Student: What is the target, and where is the site?

Tutor: It is a bacterial dihydrofolate reductase, an enzyme of folate metabolism. The site spans helix and loop residues, mixing hydrophobic side chains with charged and polar ones.

Student: The target sequence is: MKVSLIAAVAKNQVIGKEGTLPWHLPDDLKRFKRITMGHPIIMGRKTFESLGRALPGRLNIIISRTPEFHAPEGTVVARSLDEALKAAADAEEVFVIGGAQIYDLALSRADRLYLTMIDQEIAGDAFFPEWSFSEFREIFREEHTHPVPYTFLIYQRAV

The starting design, a 63-residue minibinder, is: MYREELKAFLELFKYFKENKISSEDMEKYYSRAIIFFVFFSDGDEEDEKINKEITKIYDEMQQ

The predicted pose of the binder on its target:
Amino acid sequence: MKVSLIAAVAKNQVIGKEGTLPWHLPDDLKRFKRITMGHPIIMGRKTFESLGRALPGRLNIIISRTPEFHAPEGTVVARSLDEALKAAADAEEVFVIGGAQIYDLALSRADRLYLTMIDQEIAGDAFFPEWSFSEFREIFREEHTHPVPYTFLIYQRAV
Amino acid sequence: MYREELKAFLELFKYFKENKISSEDMEKYYSRAIIFFVFFSDGDEEDEKINKEITKIYDEMQQ
Repeated sequence: MKVSLIAAVAKNQVIGKEGTLPWHLPDDLKRFKRITMGHPIIMGRKTFESLGRALPGRLNIIISRTPEFHAPEGTVVARSLDEALKAAADAEEVFVIGGAQIYDLALSRADRLYLTMIDQEIAGDAFFPEWSFSEFREIFREEHTHPVPYTFLIYQRAV
Repeated sequence: MYREELKAFLELFKYFKENKISSEDMEKYYSRAIIFFVFFSDGDEEDEKINKEITKIYDEMQQ
């Protein structure tokens, strides 16, 4: 099973502000939907709450250790990343979709990084973890100019 | 119906324009409208038209 992180990241590593995305990139969201459709997605509780409901066509796995969290029907709750990965074990690829704590936990397990790099510094309070360019090789690049300049990149773990 | 929910977002944004709401609430509801449009709507020409109108109102309120 391939473990992939998928994120949109500002120039200053920001991925969120106050539980929401501090940008609006509709075409990037459409790409996210296309890439993840039919694959399990792993997210933290705060990310799930910002979405408002489970994303259709995908196994939604929510990492939470909070006893008060009651998952909607048709979702899976895991207490750890290991438990979440076990729940996705039958899939060819699983996507970690955030937030910052979950990306940080999953980075060492990642086979691929699907990154939308926004060419702006944007104010925020959640950050994508630092990752080593020596461990990953760029295998895809696509540049976009609208609504703001950004580049979609796929990195593969080299070893 | 998903189109009816998109239309409800549009009516909500028309109300926001007329009644000045906090920027925090505006951002929250616009984020929800975009997520709903991308993930839950059919994305046909009518849905695209509704989404463009919501975005126009949002952009006007950002100044």

How does it sit on the target?

Tutor: It has no reliable pose. Every structure and binding verdict here comes from computation, not measurement. Each step makes swaps in the binder and is compared with the parent sequence, the best design so far.

Student: What comes of isoleucine in place of Glu27, phenylalanine in place of Tyr30, valine in place of Ile35 and isoleucine in place of Val38?

Tutor: These second-helix residues have no dependable contacts yet. The predicted effect is negative. The binder still finds no settled position, so contacts cannot explain it.

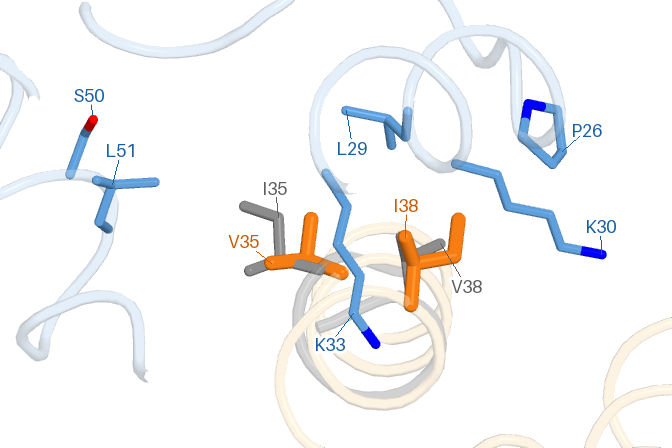
Isoleucine in place of Val38 and valine in place of Ile35 near target Pro26, Leu29 and Leu51, with old side chains gray, new ones orange and target residues blue. Throughout, dashed lines are the polar contacts of just the one model drawn; the text goes by what most predictions agree on, which may be fewer bonds.

Student: And leucine in place of Phe39?

Tutor: Phe39, in the same helix, also lacks defined partners. The swap is predicted to be beneficial and is kept. A pose emerges, with Leu39 against the target's Leu29, Phe32 and Leu55. A branched aliphatic side chain probably fits this hydrophobic patch better than a rigid ring.

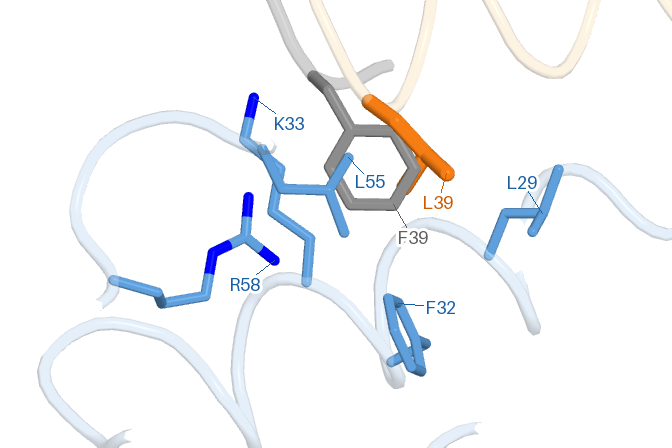
Leucine in place of Phe39, with target Leu29, Phe32 and Leu55.

Student: What about leucine in place of Phe36?

Tutor: Phe36, one turn earlier, only grazes the target's Arg53. The calculation favors the swap, which joins the parent sequence. Leu36 has no lasting contact, but binder Arg32 now hydrogen-bonds to the backbone of target Ser50 and Leu51, despite nearing the like-charged Arg53. Removing the ring may let the helix settle differently.

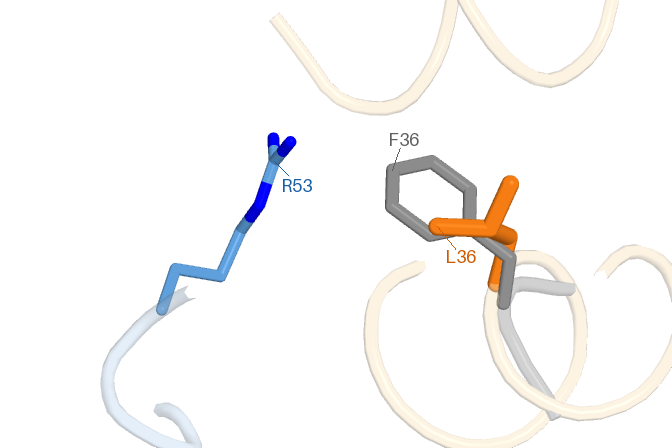
Leucine in place of Phe36, with target Arg53.

Student: Suppose we put lysine in place of Arg32?

Tutor: Arg32 makes those two backbone bonds. The swap is predicted to be neutral and is not kept. Lys32 just brushes target Thr20, while binder Ile35 gains target Leu21 and binder Ile34 loses target His24. The bonds appear dispensable, perhaps because other changes compensate.

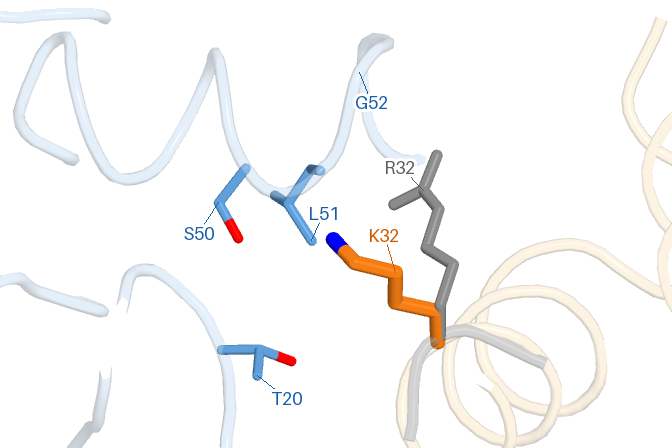
Lysine in place of Arg32, with target Thr20, Ser50 and Leu51.

Student: How about threonine in place of Met1, glutamine in place of both Glu5 and Arg32, and proline in place of Leu39?

Tutor: Met1, at the chain's tip, skims target Arg53, and Glu5, in the first helix, forms a salt bridge with it. Arg32 has its backbone bonds and Leu39 its hydrophobic patch. This design scores far below the parent sequence and has no reliable pose. Proline could distort the helix, but no swap is isolated.

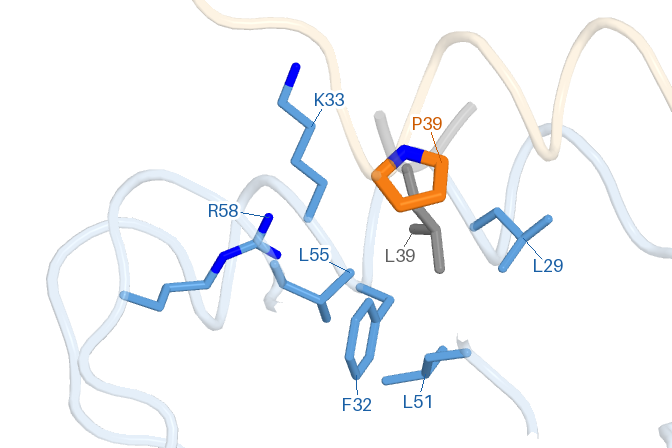
Proline in place of Leu39, with target Leu29, Phe32 and Leu55.

Student: And aspartate in place of Glu24?

Tutor: Glu24, in the second helix, has no persistent target contact. The variant scores level with the parent sequence, which stays. Asp24 has none either, so shortening this acid probably matters little.

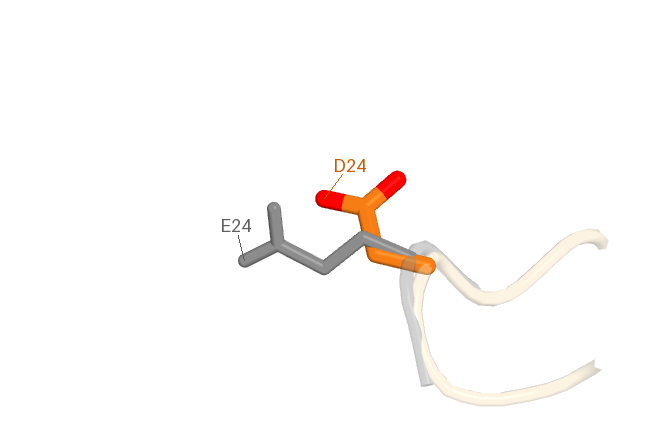
Aspartate in place of Glu24, with no target residue near enough to draw.

Student: What does lysine in place of Val38 do?

Tutor: Val38 rests against the target's Pro26, Leu29 and Lys30, with a backbone hydrogen bond to its Lys33. The predicted effect is strongly negative. No convincing pose remains, plausibly because a long, charged chain replaces compact packing beside two target lysines.

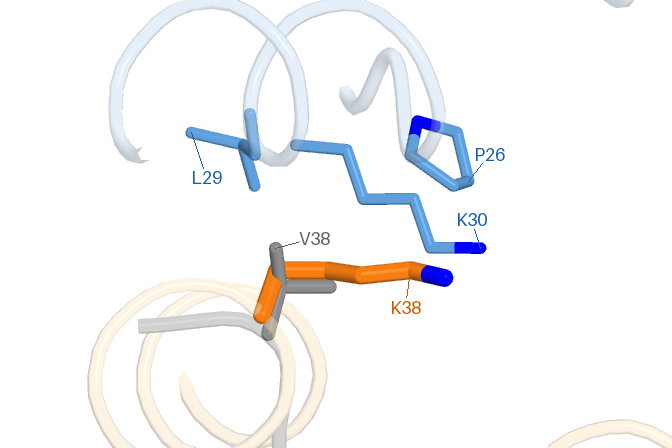
Lysine in place of Val38, with target Pro26, Leu29 and Lys30.

Student: And arginine in place of Leu39?

Tutor: Leu39 lies against target Leu29, Phe32 and Leu55. The variant is much less likely to bind, by the model, and loses its pose. Burying a charge among those nonpolar side chains is probably too costly.

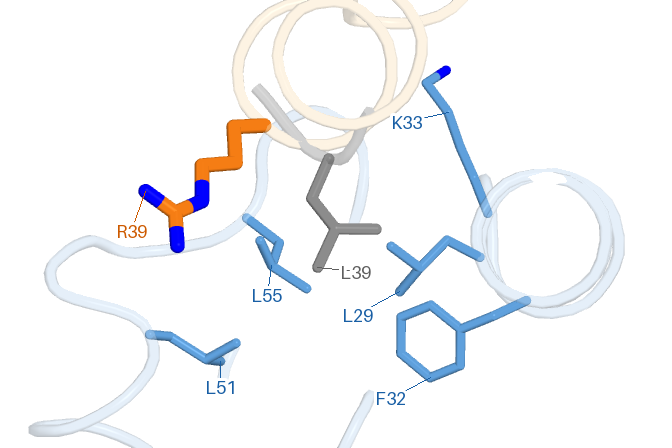
Arginine in place of Leu39, with target Leu29, Phe32 and Leu55.

Student: What about aspartate in place of Arg32?

Tutor: Arg32 donates hydrogen bonds to the backbone of target Ser50 and Leu51. The calculation heavily disfavors the swap, leaving no settled pose. Since lysine is tolerated without those bonds, the likelier problem is a short acid replacing a long, positive side chain.

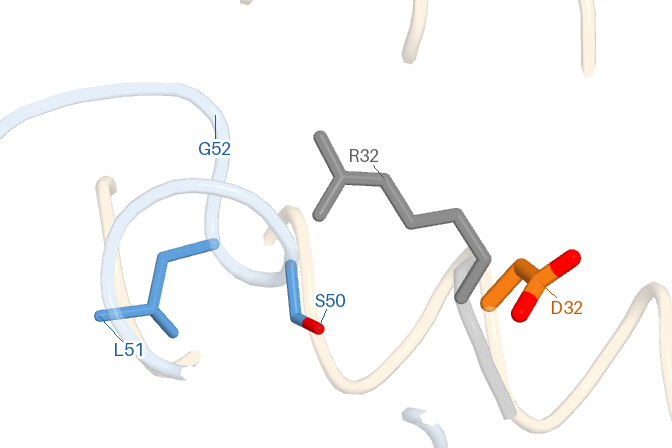
Aspartate in place of Arg32, with target Ser50, Leu51 and Gly52.

Student: Now tyrosine in place of Glu5, with valine in place of Ile34?

Tutor: Glu5 pairs with target Arg53, and Ile34, in the second helix, leans on target His24 and Pro26. The pair is predicted to be severely deleterious, and the pose dissolves. Lost charge pairing, reduced packing or both could be responsible.

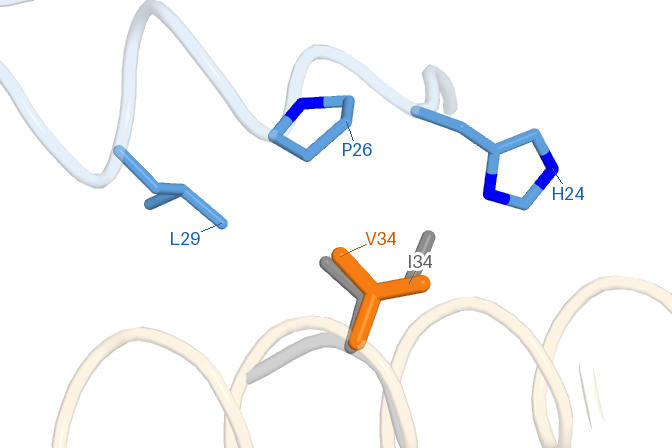
Valine in place of Ile34, with target His24, Pro26 and Leu29.

Student: What of phenylalanine in place of Tyr2, glutamine in place of Glu27, lysine in place of Leu39 and tyrosine in place of Phe40?

Tutor: Tyr2 lies against target Arg53, and Glu27 hydrogen-bonds to target His24. Leu39 fills its patch, while neighboring Phe40 covers target Arg53, Leu55 and Pro56. The design scores far below the parent sequence, without a dependable pose. Lys39 is a suspect, given arginine's result there, but the swaps cannot be separated.

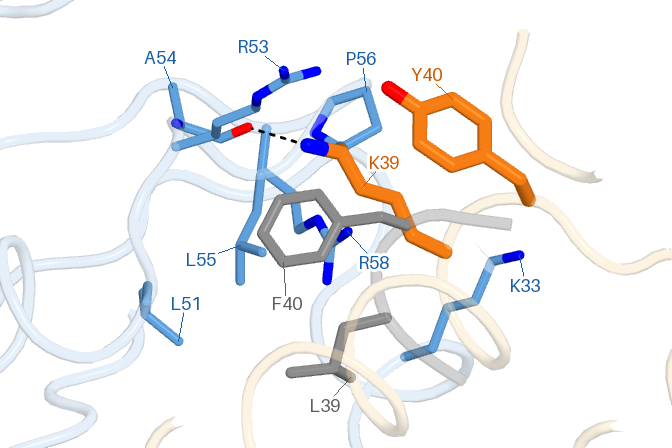
Lysine in place of Leu39 and tyrosine in place of Phe40, with target Arg53, Leu55 and Pro56.

Student: And methionine in place of both Ile34 and Phe40?

Tutor: Ile34 meets target His24 and Pro26, and Phe40 meets target Arg53, Leu55 and Pro56. The calculation disfavors the pair. The methionines keep those partners, adding target Leu29 and Leu51 respectively. Binder Lys28 gains a salt bridge to target Glu18, while Arg32 loses its backbone bonds. Flexible chains may pack less firmly despite reaching further.

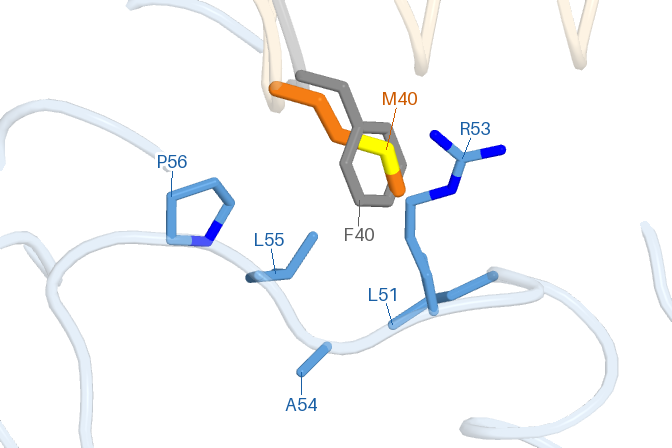
Methionine in place of Phe40, with target Leu51, Arg53, Leu55 and Pro56.

Student: What happens with asparagine in place of Glu5?

Tutor: Glu5 supplies the salt bridge to target Arg53. The predicted effect is sharply negative, with no stable placement. Shorter, uncharged asparagine cannot make that bridge, which suggests the pairing helps anchor the binder.

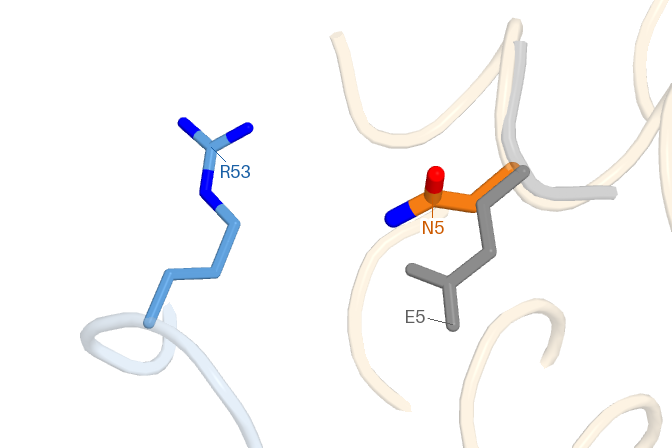
Asparagine in place of Glu5, with target Arg53.

Student: And glutamate in place of Phe40?

Tutor: The ring covers target Arg53, Leu55 and Pro56. By the model, this variant is far less likely to bind, and its pose is lost. Any attraction to the arginine apparently cannot replace nonpolar packing.

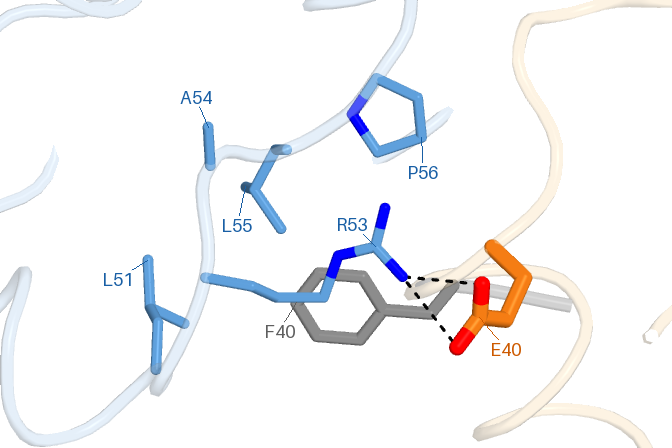
Glutamate in place of Phe40, with target Arg53, Leu55 and Pro56.

Student: How about aspartate in place of Glu27, with leucine in place of Ile34?

Tutor: Glu27 hydrogen-bonds to target His24, and Ile34 touches target His24 and Pro26. The predicted effect is positive, so both are carried forward. Asp27 nestles against His24 with a backbone hydrogen bond. Leu34 retains only His24, and binder Val38 also loses Pro26. The fit around the histidine may improve, though neither swap earns individual credit.

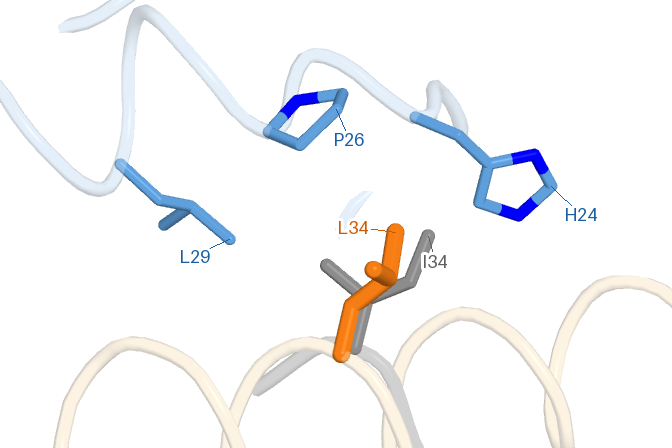
Leucine in place of Ile34, with target His24, Pro26 and Leu29.

Student: What about isoleucine in place of Tyr2, phenylalanine in place of Leu39, and lysine in place of both Arg32 and Glu48?

Tutor: Tyr2 rests on target Arg53, Leu39 occupies its patch, and Arg32 bonds to the target backbone. Glu48, in the third helix, has no steady partner. The set is predicted to be deleterious. Ile2 and both lysines make no lasting contact. Phe39 adds target Lys33 and Arg58, but binder Ser31, Leu34 and Ser41 lose their links to target Leu21, His24 and Lys33 respectively. The ring may displace the helix, though the other swaps could contribute.

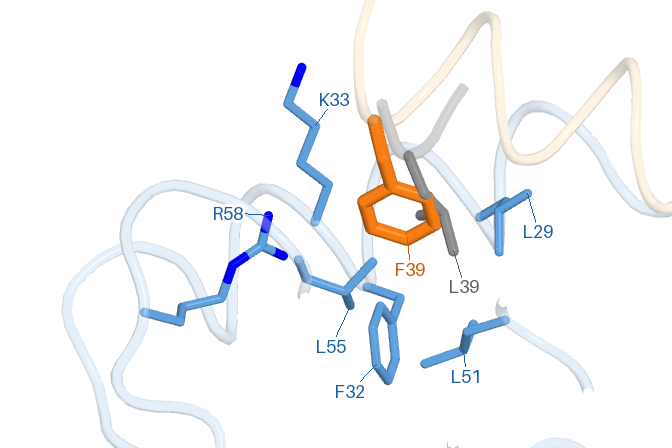
Phenylalanine in place of Leu39, with target Leu29, Phe32, Lys33, Leu55 and Arg58.

Student: And serine in place of Met1?

Tutor: Met1 only skims target Arg53. The variant scores above the parent sequence and replaces it. Ser1 touches that arginine just as lightly, so the contacts do not explain the gain.

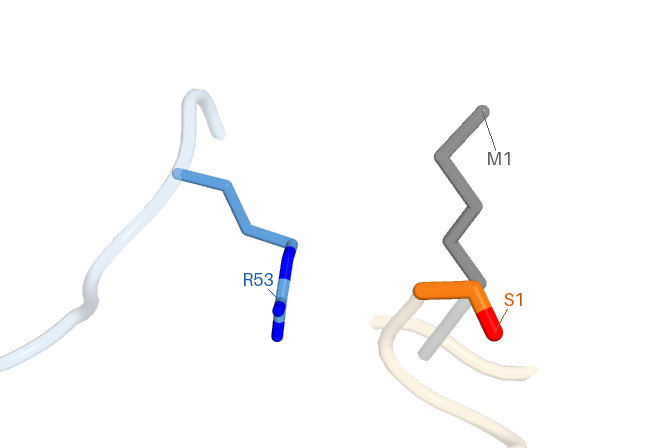
Serine in place of Met1, with target Arg53.

Student: What does lysine in place of Glu48 do alone?

Tutor: Glu48 makes no sustained target contact. The swap is predicted to be neutral and is set aside. Lys48 makes none either, probably leaving the interface indifferent to its charge.

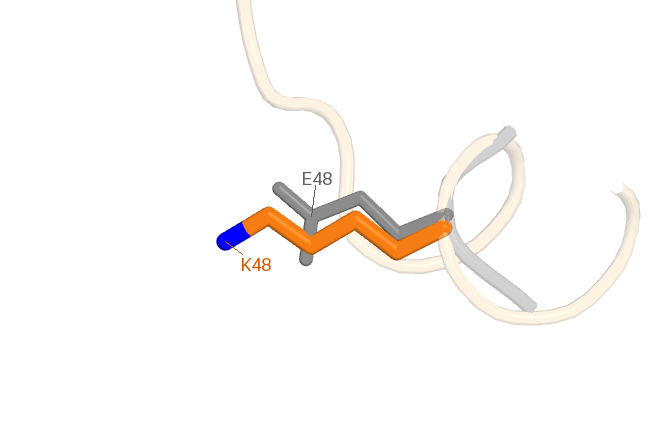
Lysine in place of Glu48, with no target residue near enough to draw.

Student: And glutamate in place of Asp25, with lysine in place of Arg32, Glu48 and Gln62?

Tutor: Of these, only Arg32 holds the target, through the backbone of Ser50 and Leu51. Asp25 is in the second helix and Gln62 in the third. The design is more likely to bind, by the model, and all four are kept. Lys32 grazes target Gly19 and Thr20, the other three stay clear, and binder Ile35 gains target Leu21 and Leu29. That packing may help, but Lys32 and Lys48 are each neutral alone in earlier steps, so the cause is uncertain.

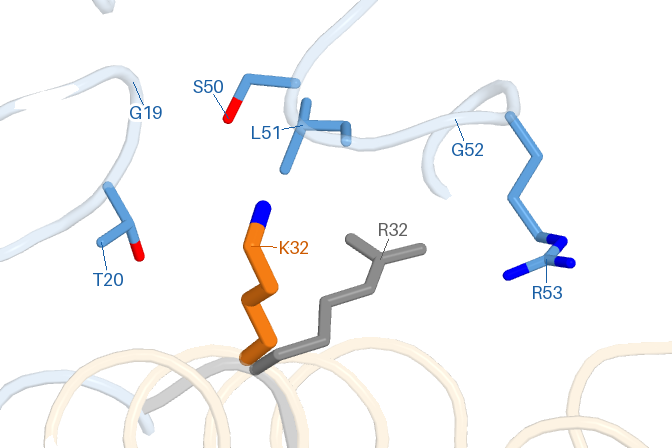
Lysine in place of Arg32, with target Gly19, Thr20, Ser50 and Leu51.

Student: Which design is best overall?

Tutor: That one, which scores far above the start and has a confident predicted interface. Its sequence is: SYREELKAFLELFKYFKENKISSEEMDKYYSKALILFVLFSDGDEEDKKINKEITKIYDEMKQ

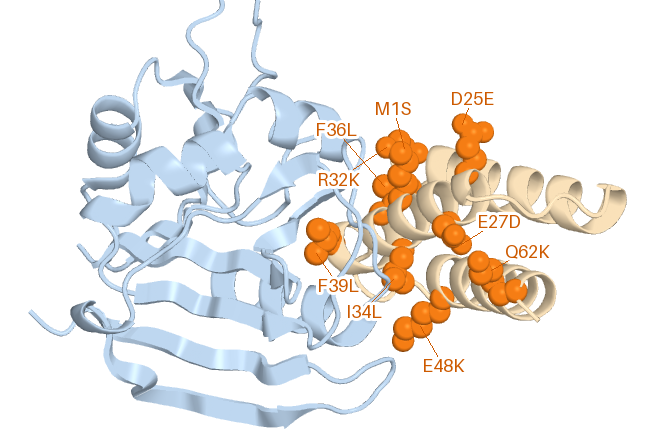
The final complex, with the target pale blue, the binder pale orange and side chains that differ from the start as orange spheres.

Student: So what does this target want from a binder?

Tutor: The predictions favor a hydrophobic face on the binder's second helix. They prefer leucine at 39 against target Leu29, Phe32 and Leu55, with Phe40 over target Arg53, Leu55 and Pro56. Compact Val38, Leu34 and Ile35 extend the packing around target Leu29, and a small swap from phenylalanine to leucine at 36 helps without direct contact.

Around that core, they favor an acid at 5 to pair with target Arg53, and arginine or lysine at 32. The best model also has binder Tyr2 on target Arg53, binder Lys28 paired with target Glu18, and binder Asp27, Tyr30, Ser31 and Tyr58 around target His24, though none is tested alone. The calculation argues against lysine at 38, a positive charge or phenylalanine at 39, an acid at 32 or 40, and giving up the salt bridge at 5.